Designing a minibinder for a STAS/SEC14 domain-containing protein

The target is a STAS/SEC14 domain-containing protein from Cytophagales.

Target sequence: MERIYESKFQSYTLDQDKSYLQAHWSDESEMMVDQDFKDEMEAELKYVEAYKVTKYLIDTLKFGFVINPALQAWTDKHINKKLDELGLQKLAYIVSQDFISQLSIKQTMNESEKQNYETRFFTSLEEAEAWLFA

Starting minibinder sequence: MGSHISIPSIFIVLEAQIRKALKRVEKSINEKVRKEKLKELKEQFKEYLDYVDPEDREIAEEIIEETLEYLEEEVDEIREEERRRQ

Structure prediction before any mutation:
């Protein structure tokens, strides 16, 4: 894997042979304003399109920016919908074990009806990659 | 197709909100300030429901209520630890 992008807020690493992108947020993300977040999401689209990414992992363990409701709605409409149109197949989020274990999360059956790519949550890179490449 | 928040998006934004809220509660020694912050967060979490499609609202509401329960349990644990130190 090769690092192809780095800002103070996050980095992307690519395995081009596997069409696989990893995003790792940094703890500097806590200091973002809304426009910084939008700029990072436009960068996401750029690299997913340029490298025809089909498997995407987002490490959120250090992500500290609070996405207000209007901004999250913008993200879903302009970023996540575009990811689907660009041919993304699977999206894995790395999340904290403490948070995910206390939720009785209904896995994404309803969400898959609205988009072609599947989204799942994991607490380790190993488990996420096992699912991404299964 | 307005500006609507998906179910996975609700989970991710609430995780970030909880992580930030717990850092603030851990730094505060004033119970009144903690109560005010928790009330404010409950109101903020419900704002996300306004952007969720009607067919997804029941699930989104469940996620929000479970997240609020988790937050209250973590805040209670912080208070118990402080009491044991005093």
């Amino acid at each position: 894997m090769e690092r192809i992008y780095e800002s103070k807020f996050q980095s992307y690493t690519l395995d081009q042979d596997k069409s696989y992108l990893q995003a790792h947020w940094s703890d500097e993300s806590e200091m973002m304003v809304d426009q910084d977040f939008k700029d990072e999401m436009e960068a996401e689209l750029k690299y997913v399109e340029a490298y025809k990414v089909t498997k995407y992992l987002i490490d959120t363990l250090k992500f500290g920016f609070v996405i207000n409701p209007a901004l999250q709605a913008w993200t879903d409409k302009h970023i996540n919908k575009k990811l689907d149109e660009l041919g993304l197949q699977k999206l894995a989020y790395i999340v904290s074990q403490d948070f995910i274990s206390q939720l009785s999360i209904k896995q994404t059956m309803n969400e898959s009806e609205k988009q072609n790519y599947e989204t799942r949550f994991f607490t380790s890179l190993e488990e996420a990659e096992a699912w991404l490449f299964a | 197709m307005g500006s609507h928040i998906s179910i996975p998006s609700i989970f991710i934004v609430l995780e970030a909100q909880i992580r930030k809220a717990l850092k603030r509660v851990e730094k505060s020694i004033n119970e009144k300030v903690r109560k005010e912050k928790l009330k404010e967060l409950k109101e903020q979490f419900k704002e996300y429901l306004d952007y969720v499609d009607p067919e997804d609202r029941e699930i989104a509401e469940e996620i929000i209520e479970e997240t609020l329960e988790y937050l209250e349990e973590e805040v209670d644990e912080i208070r118990e630890e402080e009491r044991r130190r005093q």

All structures and binding effects described here come from prediction, and none has been measured.

Q: What happens when the binder changes S to K at position 6, Y to F at position 48 and Y to S at position 70?

A: Predicted binding is far weaker, and the starting design remains the incumbent. Originally, binder S6 makes a backbone hydrogen bond to target D76, binder Y48 bonds to the backbone of target I67, and binder Y70 rests against target D98, F99 and Q102. The variant has no reliable pose, and the loss cannot be assigned to any one substitution.

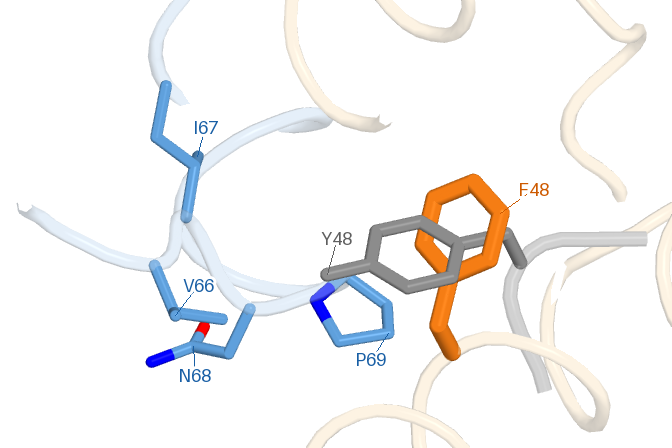
Y to F at binder position 48 near target V66, I67, N68 and P69, with the old side chain gray, the new one orange and target residues blue. Throughout, dashed lines are the polar contacts of just the one model drawn; only those that persist from model to model count as bonds in the text.

Q: How does the binder's first helix take I to Y at position 7 and P to R at position 8?

A: The design falls far behind in the prediction, with no dependable pose. In the incumbent, I7 has no steady contact, while P8 sits against target T119 and F121. A long, charged arginine may suit that spot poorly, but the tyrosine could also be responsible.

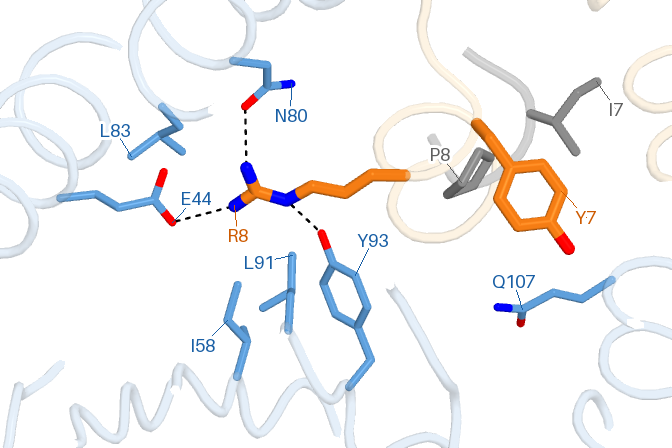
I to Y at position 7 and P to R at position 8, with target residues including N80, L91 and Y93.

Q: What about I to K at position 7 alone?

A: The predicted effect is strongly negative, and the binder cannot be placed with confidence. Since I7 has no steady partner on the target, contacts do not explain this. The position may need a hydrophobic side chain to support the binder's own fold.

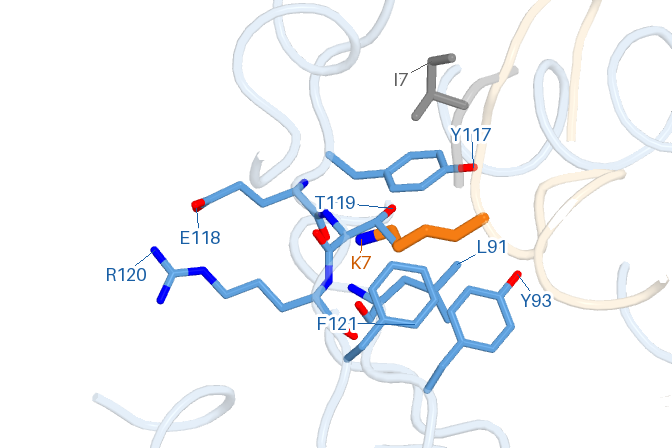
I to K at position 7, laid onto the incumbent's pose, near target Y93, T119 and F121.

Q: How does a design with L to S at position 14 and R to K at position 19 fare?

A: It underperforms badly in silico, and its pose is uncertain. In the incumbent, L14 grazes target F99 and R19 hydrogen-bonds to the backbone of target F63. Serine removes hydrophobic bulk and lysine changes the hydrogen-bonding group, so either could contribute.

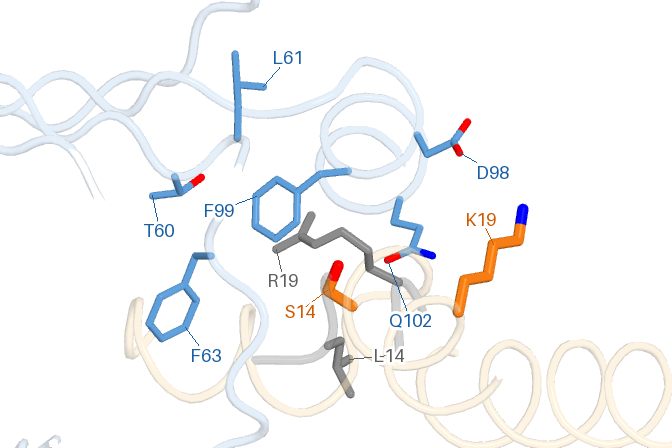
L to S at position 14 and R to K at position 19, with target residues including F63 and F99.

Q: And L to M at position 14?

A: Predicted binding is stronger, and this design becomes the incumbent. Methionine packs against target F99, which leucine only brushed. Its longer, flexible side chain probably reaches the ring more easily. The gain comes even though binder V13 loses contact with target I67.

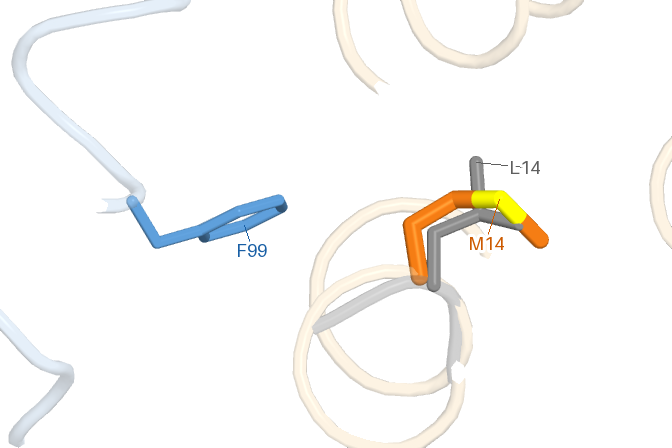
L to M at position 14 beside target F99.

Q: What follows from E to H at position 15 and R to Q at position 19, both in the first helix?

A: The design comes out ahead in the prediction, and both substitutions are carried forward. H15 keeps the glutamate's hydrogen bonds to target T60 and the S96 backbone, still lies against target V95 and F99, and adds packing on T60. Q19 gives up the arginine's bond to the target F63 backbone, while binder A16 now meets F63. A largely neutral ring may suit this partly hydrophobic patch better than a carboxylate, though neither substitution is tested alone.

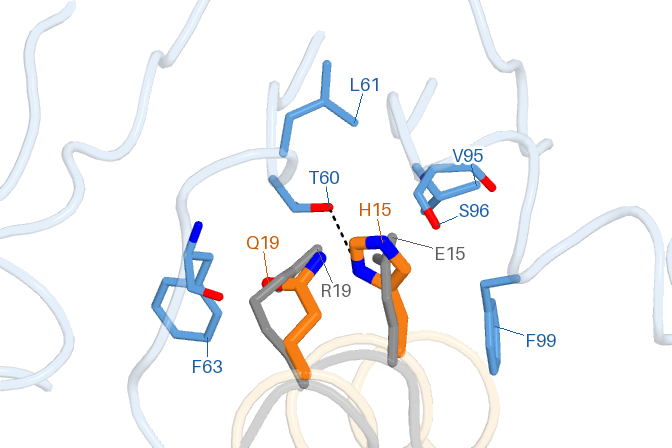
E to H at position 15 and R to Q at position 19, with target T60, L61, F63, V95, S96 and F99.

Q: What does A to T at position 16 do?

A: Predicted binding is about the same, so alanine stays. Threonine extends the contact from target F63 to G64 and V66, and binder K20 gains a bond to the G64 backbone. Losses elsewhere, including the salt bridge from binder K23 to target E30, may offset this.

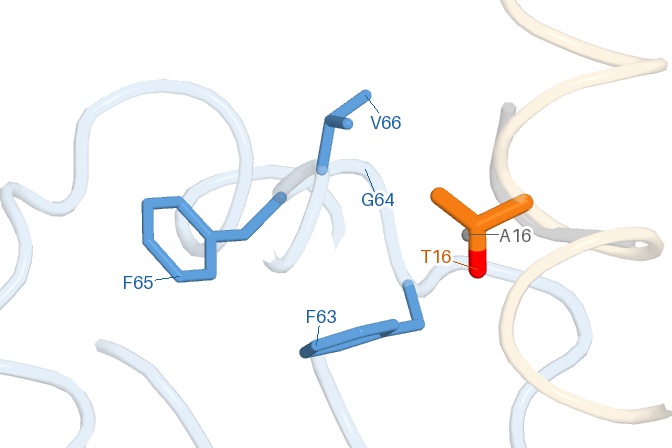
A to T at position 16 beside target F63, G64, F65 and V66.

Q: How does the second helix respond to Y to F at position 48 alone?

A: The predicted effect is negative, and tyrosine is retained. Phenylalanine still packs on target N68 and P69 but lacks the hydroxyl that bonds to the target I67 backbone. Binder Q17 picks up a bond to that backbone while leaving target V66, and binder P8 leaves target F121. The hydroxyl seems to help seat the binder.

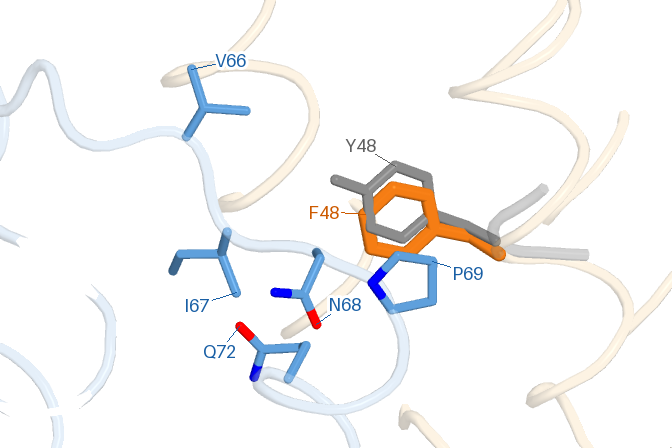
Y to F at position 48 near target V66, I67, N68, P69 and Q72.

Q: What about Y to W at position 51, on the same helix?

A: The prediction hardly moves, and the incumbent stands. Both rings cover target P69, A70 and A73, so the larger one finds no new partner on this patch of small, nonpolar side chains.

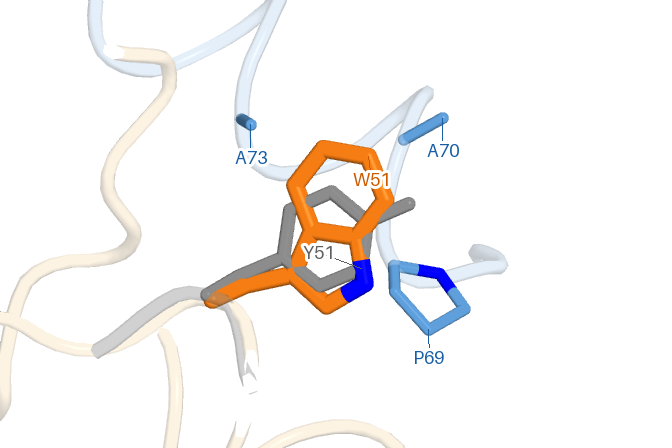
Y to W at position 51 against target P69, A70 and A73.

Q: What comes of I to L at position 7, K to V at position 20 and E to R at position 73?

A: This design outperforms the incumbent in silico and replaces it. L7 keeps a contact with target M109 that I7 has acquired by this stage. V20 lies against target G64 as well as V66, and R73 hydrogen-bonds to target Q102, which the glutamate scarcely reached. Binder Q19 also bonds to the target F63 backbone, while binder P8 loses target F121. A compact nonpolar side chain beside V66 and a long donor near Q102 are both plausible gains, but their shares are unknown.

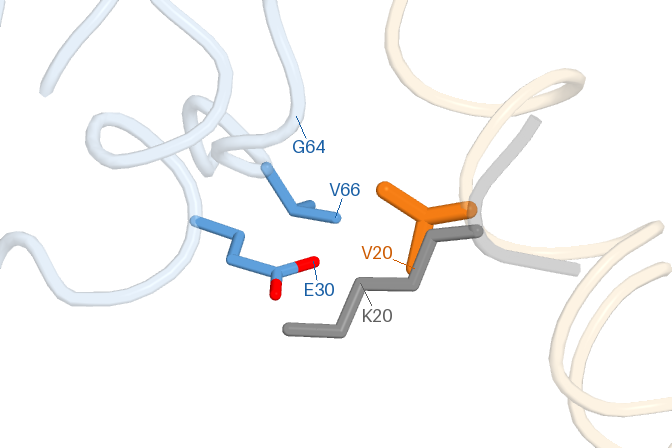
K to V at position 20, with target E30, G64 and V66.

Q: How does A to T at position 16 fare alongside Q to A at position 17?

A: The design comes out level in the prediction and is not adopted. T16 again spreads over target F63, G64 and V66, while A17 largely gives up the glutamine's contact with V66. Binder Q19 loses its backbone bond, and binder D53 its salt bridge to target K114. Contact seems to be redistributed without net benefit.

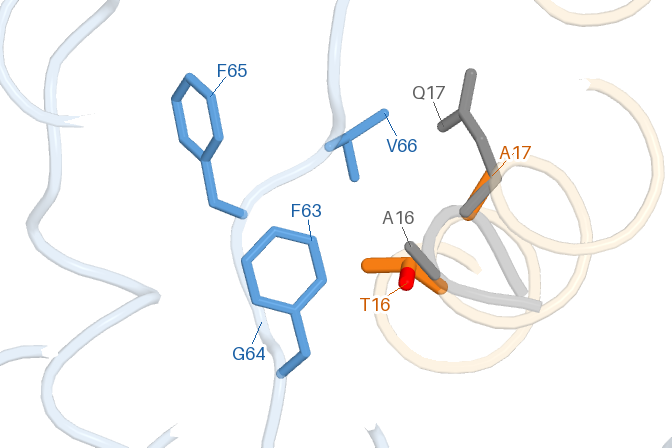
A to T at position 16 and Q to A at position 17, beside target F63, G64, F65 and V66.

Q: What does Y to W at position 51 do in the current incumbent?

A: The predicted effect is again neutral. Tryptophan covers the same target P69, A70 and A73, suggesting that either aromatic ring serves. Tyrosine stays.

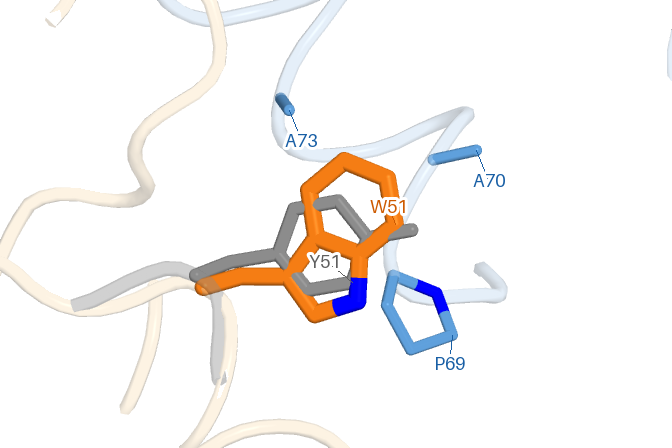
Y to W at position 51, with target P69, A70 and A73.

Q: What if A to T at position 16 and Q to A at position 17 are joined by E to A at position 66, in the third helix?

A: Predicted binding is essentially unchanged, as is the incumbent. T16 and A17 behave as before. A66 keeps contact with target L103 but loses the glutamate's hydrogen bonds to target S104. Binder R73 gains a bond to the target Q102 backbone, while binder H15 loses its bond to target T60. Since the design without A66 also ties, the S104 bonds look dispensable here.

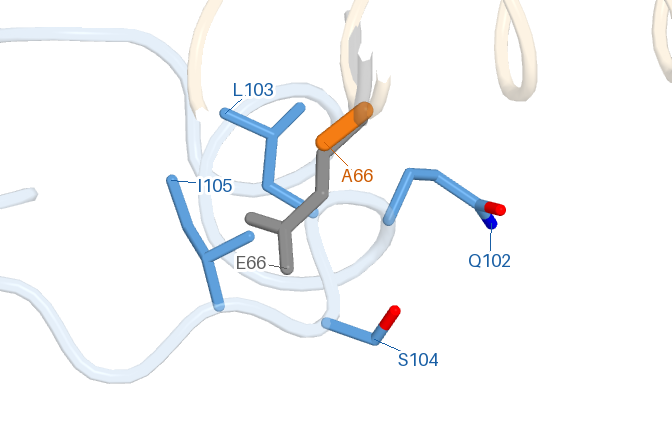
E to A at position 66 near target Q102, L103, S104 and I105.

Q: How does Y to W at position 51 combine with I to A at position 63?

A: The pair underperforms in silico and is dropped. W51 keeps its usual contacts and is neutral alone, which points to position 63. I63 only grazes target L103 and M109, yet with alanine there, binder F11 loses target F99 and I100, and binder T67 loses F99. The isoleucine may brace the neighbouring residues that grip this hydrophobic surface.

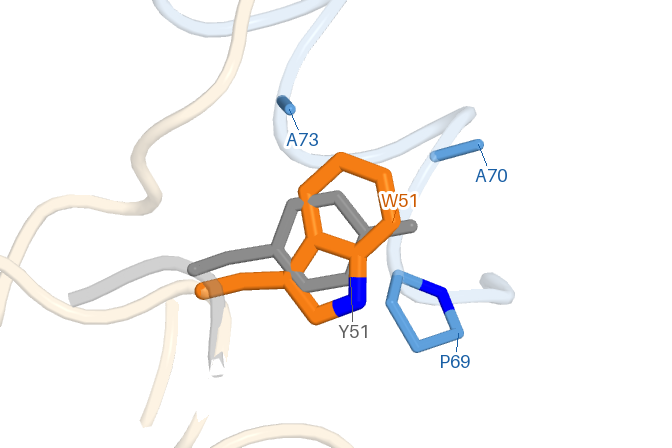
Y to W at position 51 beside target P69, A70 and A73.

Q: What does H to L at position 4, in the binder's opening loop, change?

A: The design ties in the prediction, so histidine remains. Both side chains merely skim target A73 and D76, probably leaving leucine little to bury. The salt bridge from binder E55 to target K114 disappears at no evident cost.

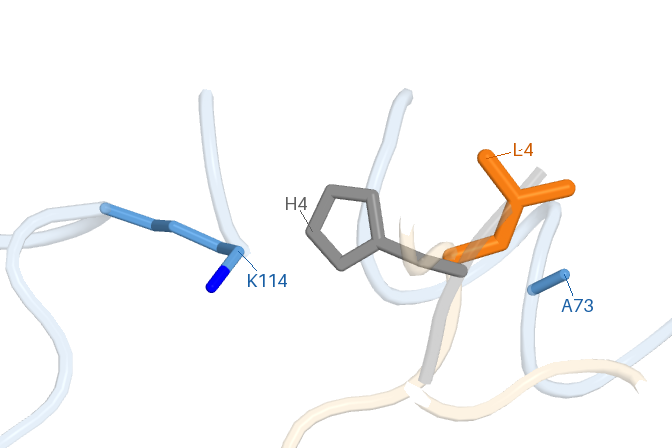
H to L at position 4 near target A73 and K114.

Q: And S to G at position 9, in the first helix?

A: The predicted effect is neutral, and serine is kept. Glycine loses the hydrogen bonds to target Q72 and D76, and binder D53 loses target K114. These polar links may add little because water can satisfy the same groups.

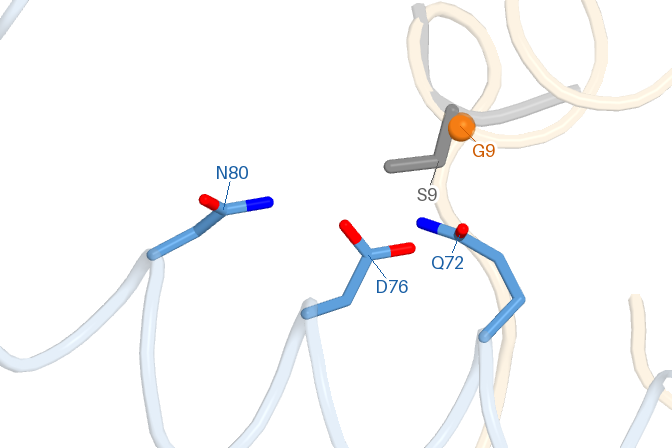
S to G at position 9, with target Q72, D76 and N80.

Q: What happens with A to W at position 16?

A: Predicted binding is weaker, and alanine stays. Tryptophan keeps target F63, reaches target I67, and both packs on and hydrogen-bonds to target T60. However, binder I12 and H15 lose their own hold on T60. The large ring appears to displace useful neighbours at a site where the smaller threonine is tolerated.

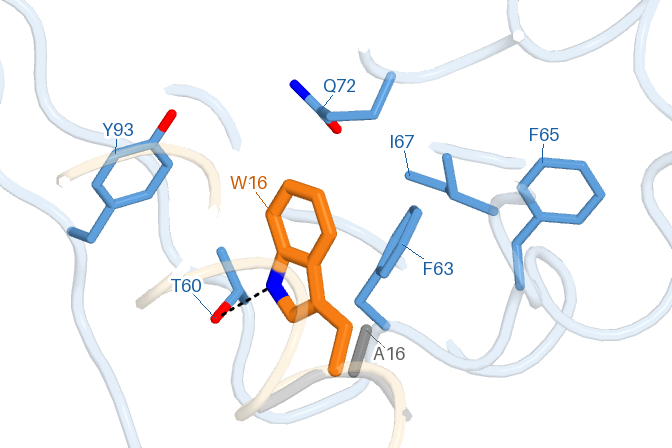
A to W at position 16 among target residues including T60, F63 and I67.

Q: What about E to Q at position 47, in the second helix?

A: The design performs about equally in silico and is not kept. Either side chain makes only glancing contact with target P69, so the charge seems to matter little here.

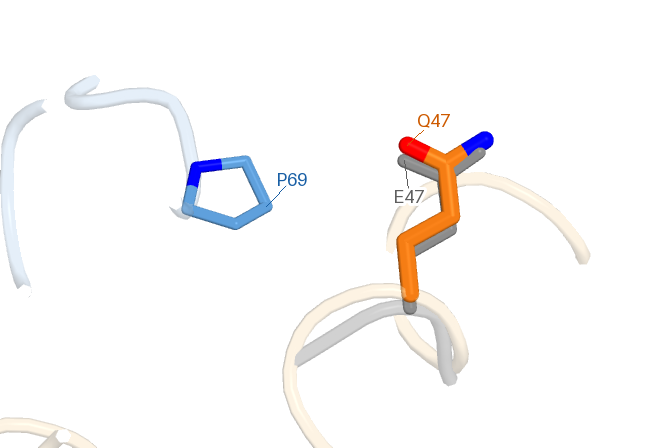
E to Q at position 47 near target P69.

Q: How does a design fare with H to Y at position 15, A to W at position 16 and T to M at position 67?

A: It comes out behind in the prediction, and the incumbent holds. Y15 keeps the bond to the target S96 backbone but loses target T60, which W16 again takes over. M67 adds target L103 to its contact with F99, while binder M14 and I18 lose F99. Because W16 is unfavorable alone, the other substitutions cannot be judged separately.

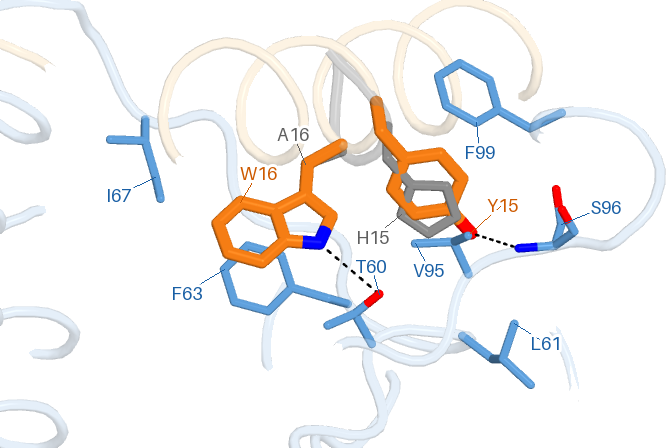
H to Y at position 15 and A to W at position 16, with target residues including T60, F63, S96 and F99.

The best design overall carries I to L at position 7, L to M at 14, E to H at 15, R to Q at 19, K to V at 20 and E to R at 73. It comes out far ahead of the start in the prediction, with a confidently modelled interface.

Final sequence: MGSHISLPSIFIVMHAQIQVALKRVEKSINEKVRKEKLKELKEQFKEYLDYVDPEDREIAEEIIEETLEYLEREVDEIREEERRRQ

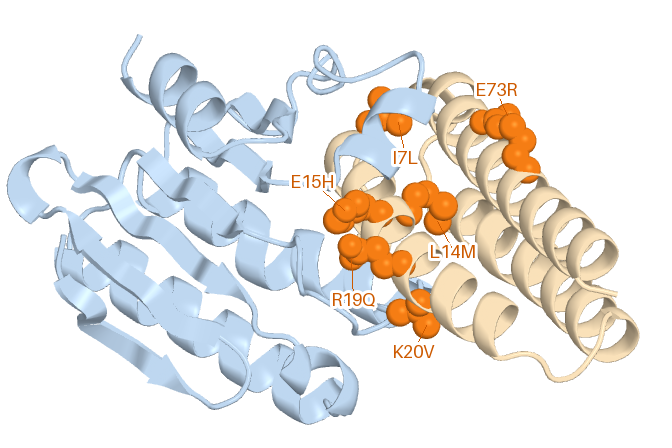
The final complex, with the target pale blue, the binder pale orange and side chains that differ from the start as orange spheres.

The predictions favor a binder whose first helix presents hydrophobic side chains to the target. Binder L7, P8, F11 and I12 together cover target Y93, L103, M109 and F121, while F11, M14 and I18 gather around target F99, with methionine preferred to leucine at 14. Histidine at binder position 15 links target T60 and S96, beside a small residue at 16. The favored combinations also include glutamine at 19, valine at 20 against target G64 and V66, and arginine at 73 reaching target Q102.

On the binder's other helices, the predictions favor tyrosine at 48 for its bond to the target I67 backbone, tyrosine or tryptophan at 51, and isoleucine at 63, probably as support. Binder positions 4, 9, 17, 47 and 66 tolerate the substitutions tried. The predictions argue against lysine at 7, tryptophan at 16, phenylalanine at 48 and alanine at 63, and they favor added contact only where it leaves the neighbouring interactions largely intact.